Student: The target is a DUF3240 family protein from Leptothrix ochracea, with this sequence: MSATATSVCLNLVLPLAMQDAVVDWLLGHPALQVEFSQHVVSARGPWVRLAPGEEEVQGSATRVQIQLIVERTLAQSITDEMERLFRGADGGYWLTPVERMGAFRVEGQQV

The starting minibinder is: SDLAEEVLETAAERGLDLADAFREVQGERGERPSRATYLIFFYTLKGQVRNDPRLAAAFSPDTRRRIDEKIDRYLEEIARS

Predicted structure:
């Protein structure tokens, strides 16, 4: 996979309870054939809405962050779709440019 | 506009349950919902019914409670399938 000026990293941060549904949505999306990674984060700050109980005691919110590399124009259409479907969820997204990327796997290595 | 507001209005106007209203609204937008999109929508709607002042003002507390209970039932049903 060649790195191009047209690739971006899409970063999603969403409530942990939504992780499986969002992953299923990404894997089932007809336009996305993407590798992505996910990890749990603790979110803090004045803009973070804390759930009653454990989160209020800790002063932080548990979220999942999902990262995927997509072509820029596809990213725009996907985020438009997400803004319609995910509107109101306690989370958000941002795009970062991908200056360069590559794979370590040597082409033709598998049989 | 707001997908949750449109679905709630459609359900009320046409006497549909929330899942049917969501499917109809998405169909009018050229979408056919998958299991994942139902789950995402209902998780998001649950948060909005609880926290969005516009929705809180639009419905009595008893109505909001009934909507919340229906959402939980849908989430349980969809998760089991």
């Amino acid at each position: 996979m060649s790195a191009t000026a047209t690739s971006v990293c899409l970063n999603l941060v969403l409530p942990l309870a939504m992780q499986d549904a969002v992953v299923d949505w990404l894997l089932g999306h007809p336009a996305l054939q993407v590798e992505f990674s996910q990890h749990v984060v603790s979110a803090r700050g004045p803009w973070v809405r804390l759930a009653p109980g454990e989160e209020e005691v800790q002063g932080s919110a548990t979220r999942v962050q999902i990262q995927l590399i997509v072509e820029r124009t596809l990213a725009q259409s996907i985020t438009d779709e997400m803004e319609r479907l995910f509107r109101g969820a306690d989370g958000g997204y941002w795009l970062t440019p991908v200056e360069r990327m590559g794979a370590f796997r040597v082409e033709g290595q598998q049989v | 506009s707001d997908l949750a507001e449109e679905v709630l209005e459609t359900a009320a106007e046409r006497g549909l349950d929330l899942a049917d209203a969501f499917r109809e609204v998405q169909g009018e937008r050229g979408e056919r919902p998958s299991r994942a999109t139902y789950l995402i929508f209902f998780y998001t709607l649950k948060g909005q019914v609880r926290n969005d002042p516009r929705l809180a003002a639009a419905f009595s507390p008893d109505t909001r409670r009934r909507i919340d209970e229906k959402i939980d039932r849908y989430l349980e049903e969809i998760a089991r399938s």

Tutor: All structures and binding changes here come from computer predictions, not laboratory measurements.

Student: What happens when the binder's Thr44 goes to Tyr?

Tutor: The mutation is predicted to weaken binding. Position 44, in the third helix, trades a small side chain for a large aromatic one. Neither version settles into a reliable position on the target, so there are no contacts to explain the loss.

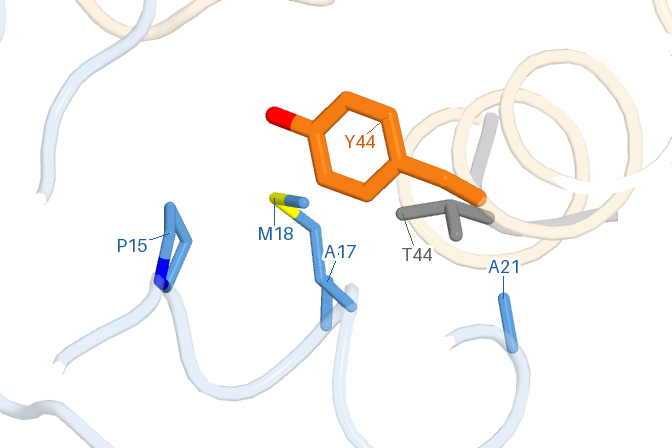
Thr44 to Tyr near target Pro15, Ala17, Met18 and Ala21, with the old binder overlaid on the new pose, the old side chain gray, the new one orange and target residues blue. In every panel, a dashed line is a polar contact in that particular model; the discussion ignores those that don't recur across predictions.

Student: And Thr44 to Arg?

Tutor: That candidate is also predicted to bind worse than the baseline, our starting design. Arginine adds length and positive charge, but its placement is too uncertain to blame either.

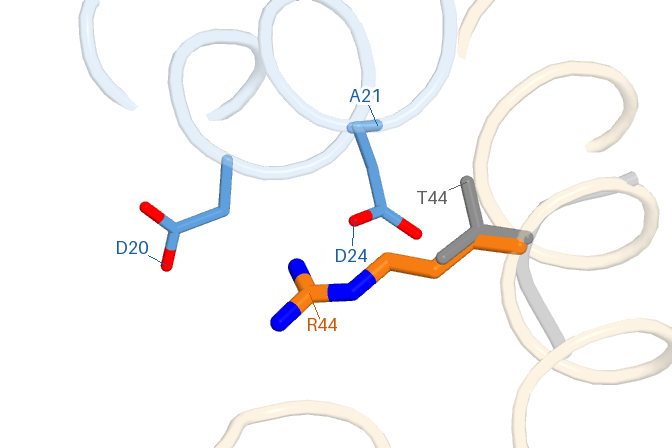
Thr44 to Arg near target Asp20, Ala21 and Asp24, with the old binder overlaid on the new pose.

Student: What about Leu3 to Ala, in the first helix?

Tutor: It is predicted to diminish binding. Alanine removes most of a hydrophobic side chain, which might cost packing within the binder or against the target. Neither version docks clearly enough to say.

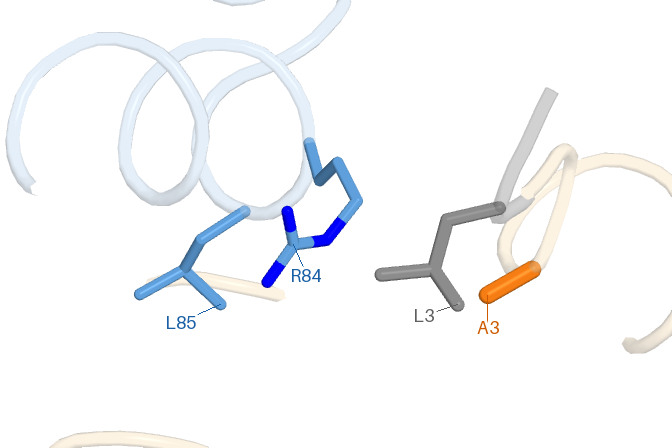
Leu3 to Ala, shown with target Arg84 and Leu85.

Student: How does Ile40 to Thr fare?

Tutor: Binding is predicted to weaken. Threonine keeps isoleucine's branching at this third-helix position, but is smaller and more polar. Lost hydrophobic surface is a possible cause, though the complex remains unresolved.

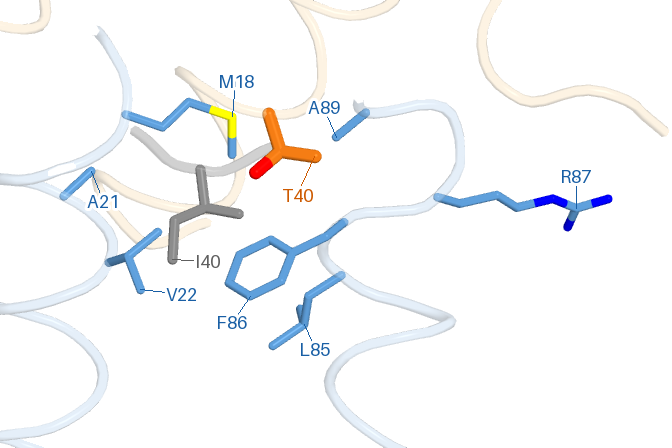
Ile40 to Thr among target Met18, Ala21, Val22, Leu85, Phe86, Arg87 and Ala89.

Student: What does Thr44 to Met do?

Tutor: It is predicted to bind worse, again without trustworthy contacts. Methionine is flexible and uncharged, but shares greater size with tyrosine and arginine, so space here may be limited.

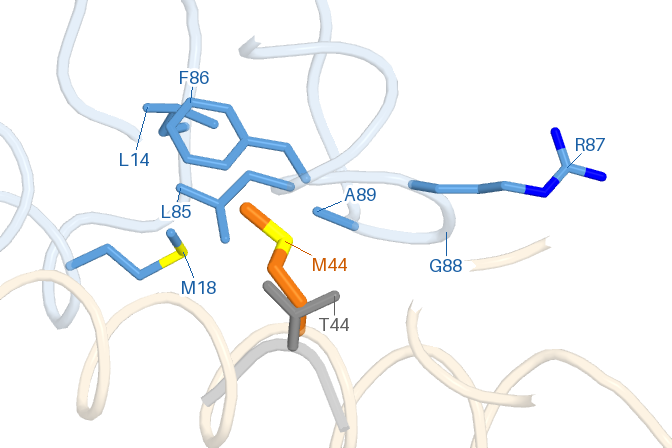
Thr44 to Met among target Leu14, Met18, Leu85, Phe86, Arg87, Gly88 and Ala89.

Student: And Ile40 to Ala?

Tutor: This mutation is predicted to diminish binding. No definite pose emerges, but alanine adds no polar group, so the loss it shares with threonine could reflect missing nonpolar bulk.

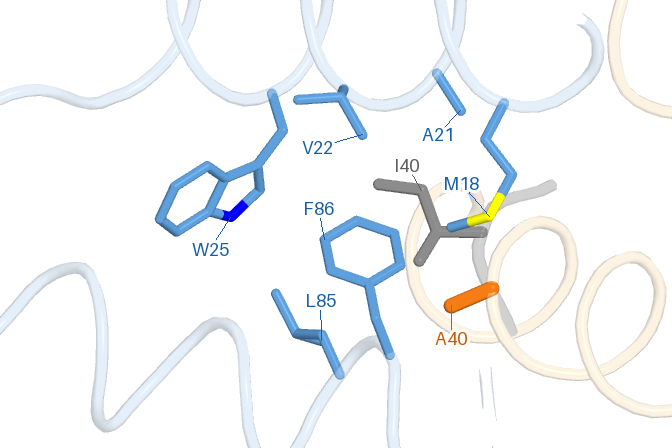
Ile40 to Ala among target Met18, Ala21, Val22, Trp25, Leu85 and Phe86.

Student: Suppose Gln48 goes to Glu?

Tutor: The candidate is predicted to bind worse. Farther along the third helix, glutamate keeps glutamine's shape but swaps a hydrogen-bond donor for a negative charge. With the docking uncertain, either change might matter.

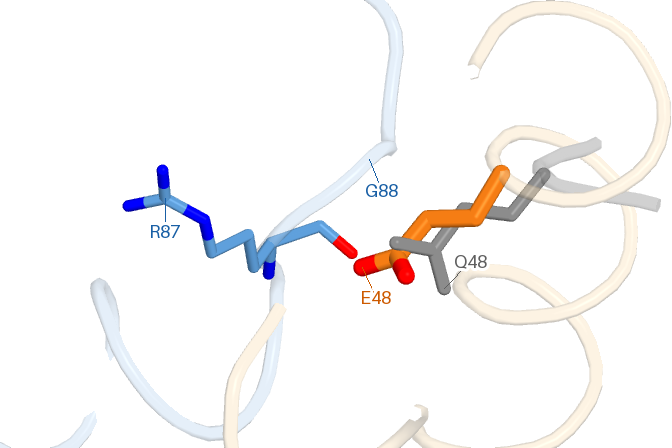
Gln48 to Glu beside target Arg87 and Gly88.

Student: What comes of Asp2 to Lys?

Tutor: Reversing this charge, just before the first helix, is predicted to weaken binding. Aspartate could favor a positive patch that repels lysine, but neither model reliably identifies a partner.

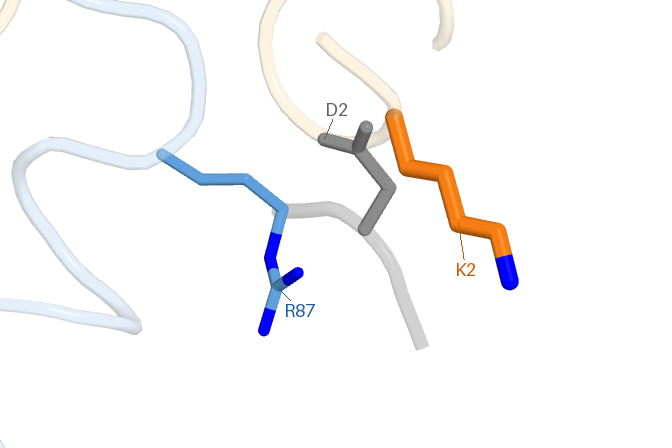
Asp2 to Lys beside target Arg87.

Student: How about Gly27 to Arg?

Tutor: Predicted binding is essentially unchanged, and the baseline stays. This loop position gains a long, charged side chain, yet the binder still finds no convincing pose.

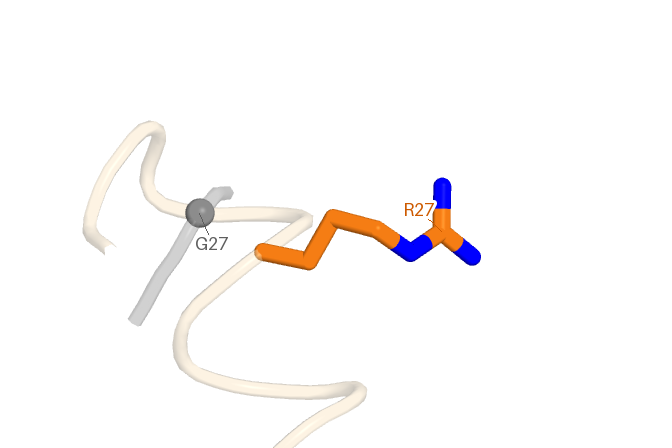
Gly27 to Arg, with no target residue close enough to be drawn.

Student: What is the result for Ile40 to Phe?

Tutor: It is predicted to diminish binding. Phenylalanine is hydrophobic and larger, so bulk alone seems insufficient. Isoleucine's shape may matter, although no dependable contacts confirm that.

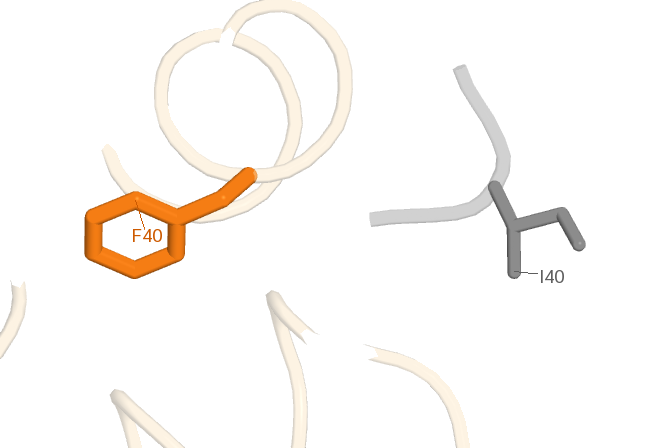
Ile40 to Phe, with the old binder overlaid on the new pose and no target residue close enough to be drawn.

Student: And Ile40 to Glu?

Tutor: Glutamate is predicted to bind worse too, with the pose still unsettled. Smaller, aromatic and charged replacements all lose, which suggests a preference for isoleucine's particular nonpolar shape.

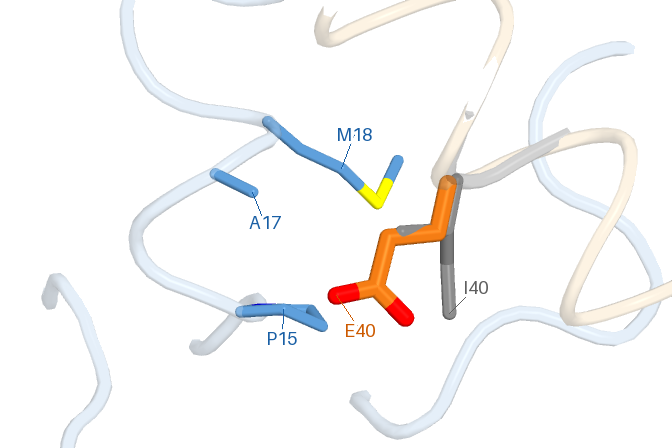
Ile40 to Glu near target Pro15, Ala17 and Met18, with the old binder overlaid on the new pose.

Student: Where does Gln48 to Asp leave us?

Tutor: Binding is predicted to weaken. Like glutamate, aspartate replaces a neutral amide with an acid. That shared change may be the problem, but the placement is too doubtful to tell.

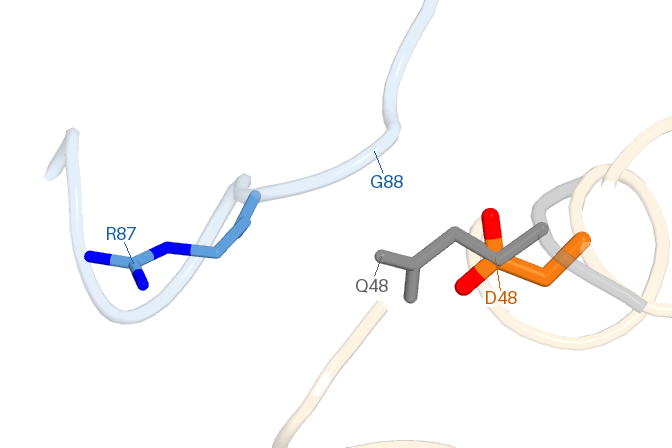
Gln48 to Asp beside target Arg87 and Gly88.

Student: What about Arg35 to Ala?

Tutor: That mutation is predicted to diminish binding. It removes a positive charge near the start of the third helix. Without a credible pose before or after, no particular lost contact accounts for it.

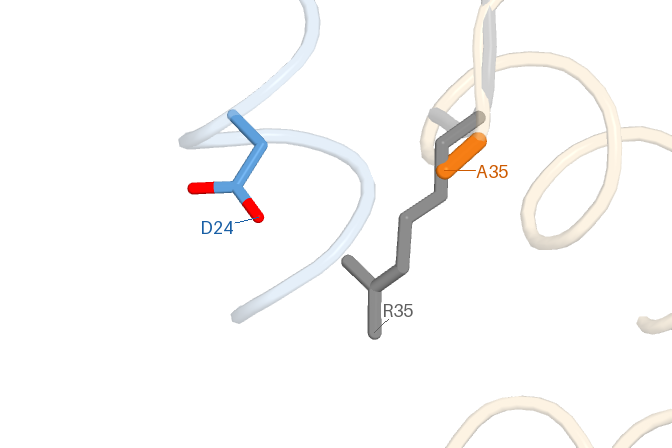
Arg35 to Ala beside target Asp24.

Student: How does Thr44 to Asp compare?

Tutor: It is predicted to bind worse, and the complex stays uncertain. Aspartate is close to threonine in size, so bulk cannot explain every loss here. Charge may be unwelcome as well.

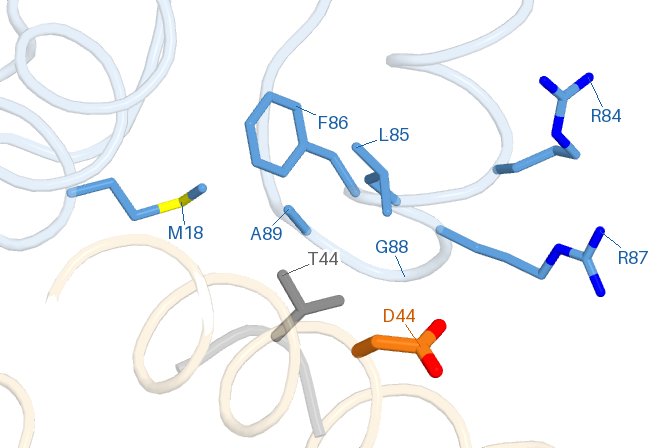
Thr44 to Asp among target Met18, Arg84, Leu85, Phe86, Arg87, Gly88 and Ala89.

Student: What happens with Ala36 to Ser?

Tutor: It is predicted to strengthen binding, and becomes the baseline. Where the alanine version has no reliable pose, this one docks with Ser36, early in the third helix, against the target's helical Asp24 and Trp25. A small polar side chain plausibly suits a spot shared by an acid and an aromatic ring. No hydrogen bond from it is evident, though, so the contacts only partly explain the gain.

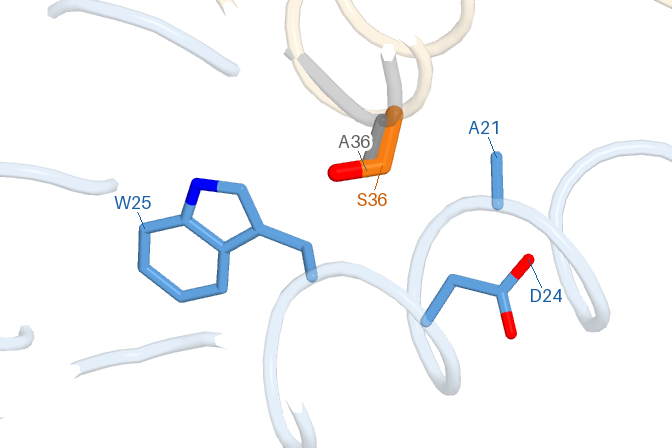
Ala36 to Ser beside target Ala21, Asp24 and Trp25.

Student: With Ser36 in place, what does Gly47 to Asp do?

Tutor: It is predicted to weaken binding, so glycine stays. Gly47, in the third helix, makes no consistent contact with the target, yet with aspartate the binder loses its well-defined pose. Perhaps there is no room for a side chain, or the charge is poorly tolerated.

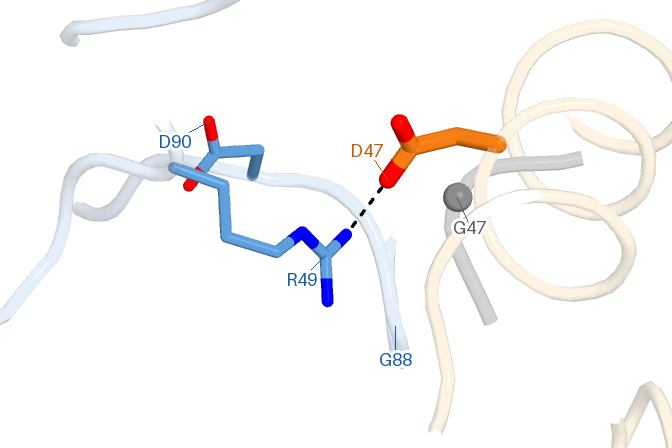
Gly47 to Asp near target Arg49, Gly88 and Asp90.

Student: And Thr44 to Ser?

Tutor: This is predicted to boost binding, and joins Ser36 in the baseline. Thr44 rests against the target's Phe86 and the following loop residues Arg87, Gly88 and Ala89. Ser44 packs against just Phe86 and forms a hydrogen bond to its backbone. Dropping the methyl group may let the hydroxyl approach more favorably. A tight site that wants a small, neutral donor would also fit the losses with tyrosine, arginine, methionine and aspartate, although those candidates lack Ser36.

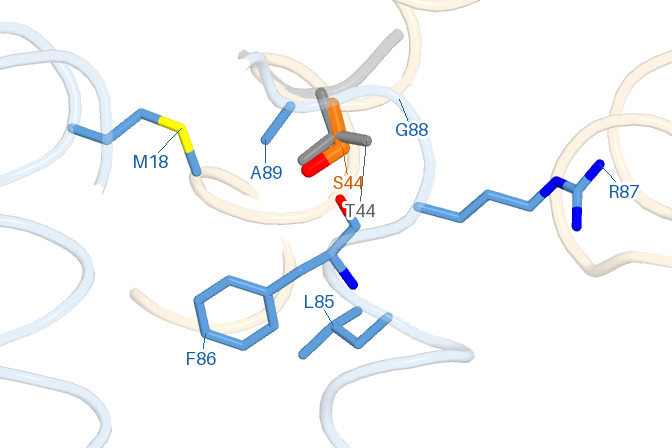
Thr44 to Ser among target Met18, Leu85, Phe86, Arg87, Gly88 and Ala89.

Student: What about Arg29 to Gln?

Tutor: The candidate is predicted to bind better, and the mutation is kept. Arg29, in a binder loop, lies near the target's Arg84, putting positive charges together. Neutral Gln29 has no lasting target contact. Meanwhile, the target's Arg84 gains a salt bridge with binder Glu6 and a hydrogen bond with the backbone of binder Ser1. Binder Gln48 loses its hydrogen bond to the backbone of target Arg87. Relieving the repulsion probably lets Arg84 pair with the start of the binder, outweighing that loss.

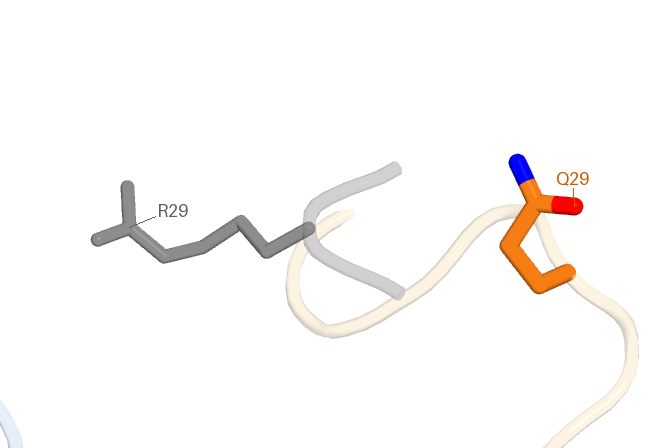
Arg29 to Gln, with the old binder overlaid on the new pose and no target residue close enough to be drawn.

Student: Which design is best overall?

Tutor: The one combining Ala36 to Ser, Thr44 to Ser and Arg29 to Gln. It is predicted to bind far better than the start, with a confidently modelled interface.

Its sequence is: SDLAEEVLETAAERGLDLADAFREVQGEQGERPSRSTYLIFFYSLKGQVRNDPRLAAAFSPDTRRRIDEKIDRYLEEIARS

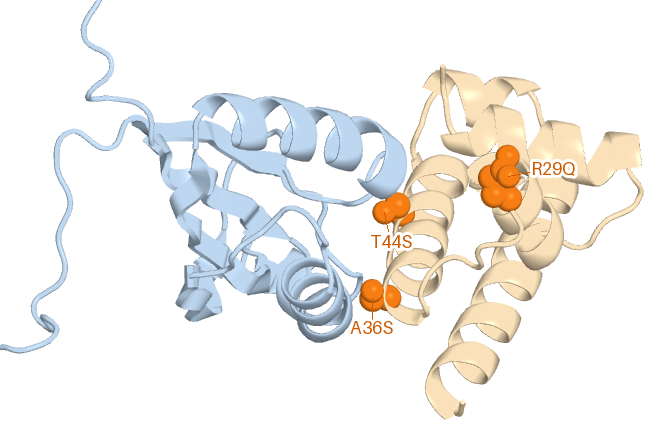
The whole final complex, with the target pale blue, the binder pale orange and the side chains that differ from the start as orange spheres.

Student: So what does this target want from a binder?

Tutor: The predictions favor a helix laid across a largely hydrophobic patch. At its center, binder Ile40 packs against target Ala21, Val22, Trp25, Leu85 and Phe86, which probably explains why smaller, aromatic and charged substitutes lose. Around it, binder Leu39 meets target Ala21, Thr37 meets Leu85, and Tyr43 covers Ala17 and Met18, though none of these is varied.

On either side, small hydroxyl-bearing side chains are favored: binder Ser36 against target Ala21, Asp24 and Trp25, and Ser44 bonded to the backbone of target Phe86. Farther along, neutral amides line the target's loops, with binder Gln48 against Arg87 and Gly88, and Asn51 against Arg49.

The target's arginines appear to want acidic partners near the start of the binder. Binder Asp2 forms a salt bridge with target Arg87 and Glu6 with Arg84, while binder Leu3 packs against Arg84 and Leu85.

Acids are not welcome everywhere, however, and the predictions disfavor them at binder positions 40, 44, 47 and 48. They also argue against bulk at 44, trimming Leu3 or Arg35 to alanine, and positive charge at 2 or 29. Binder Arg54 still lies near target Arg87, a possible repulsion that remains untested.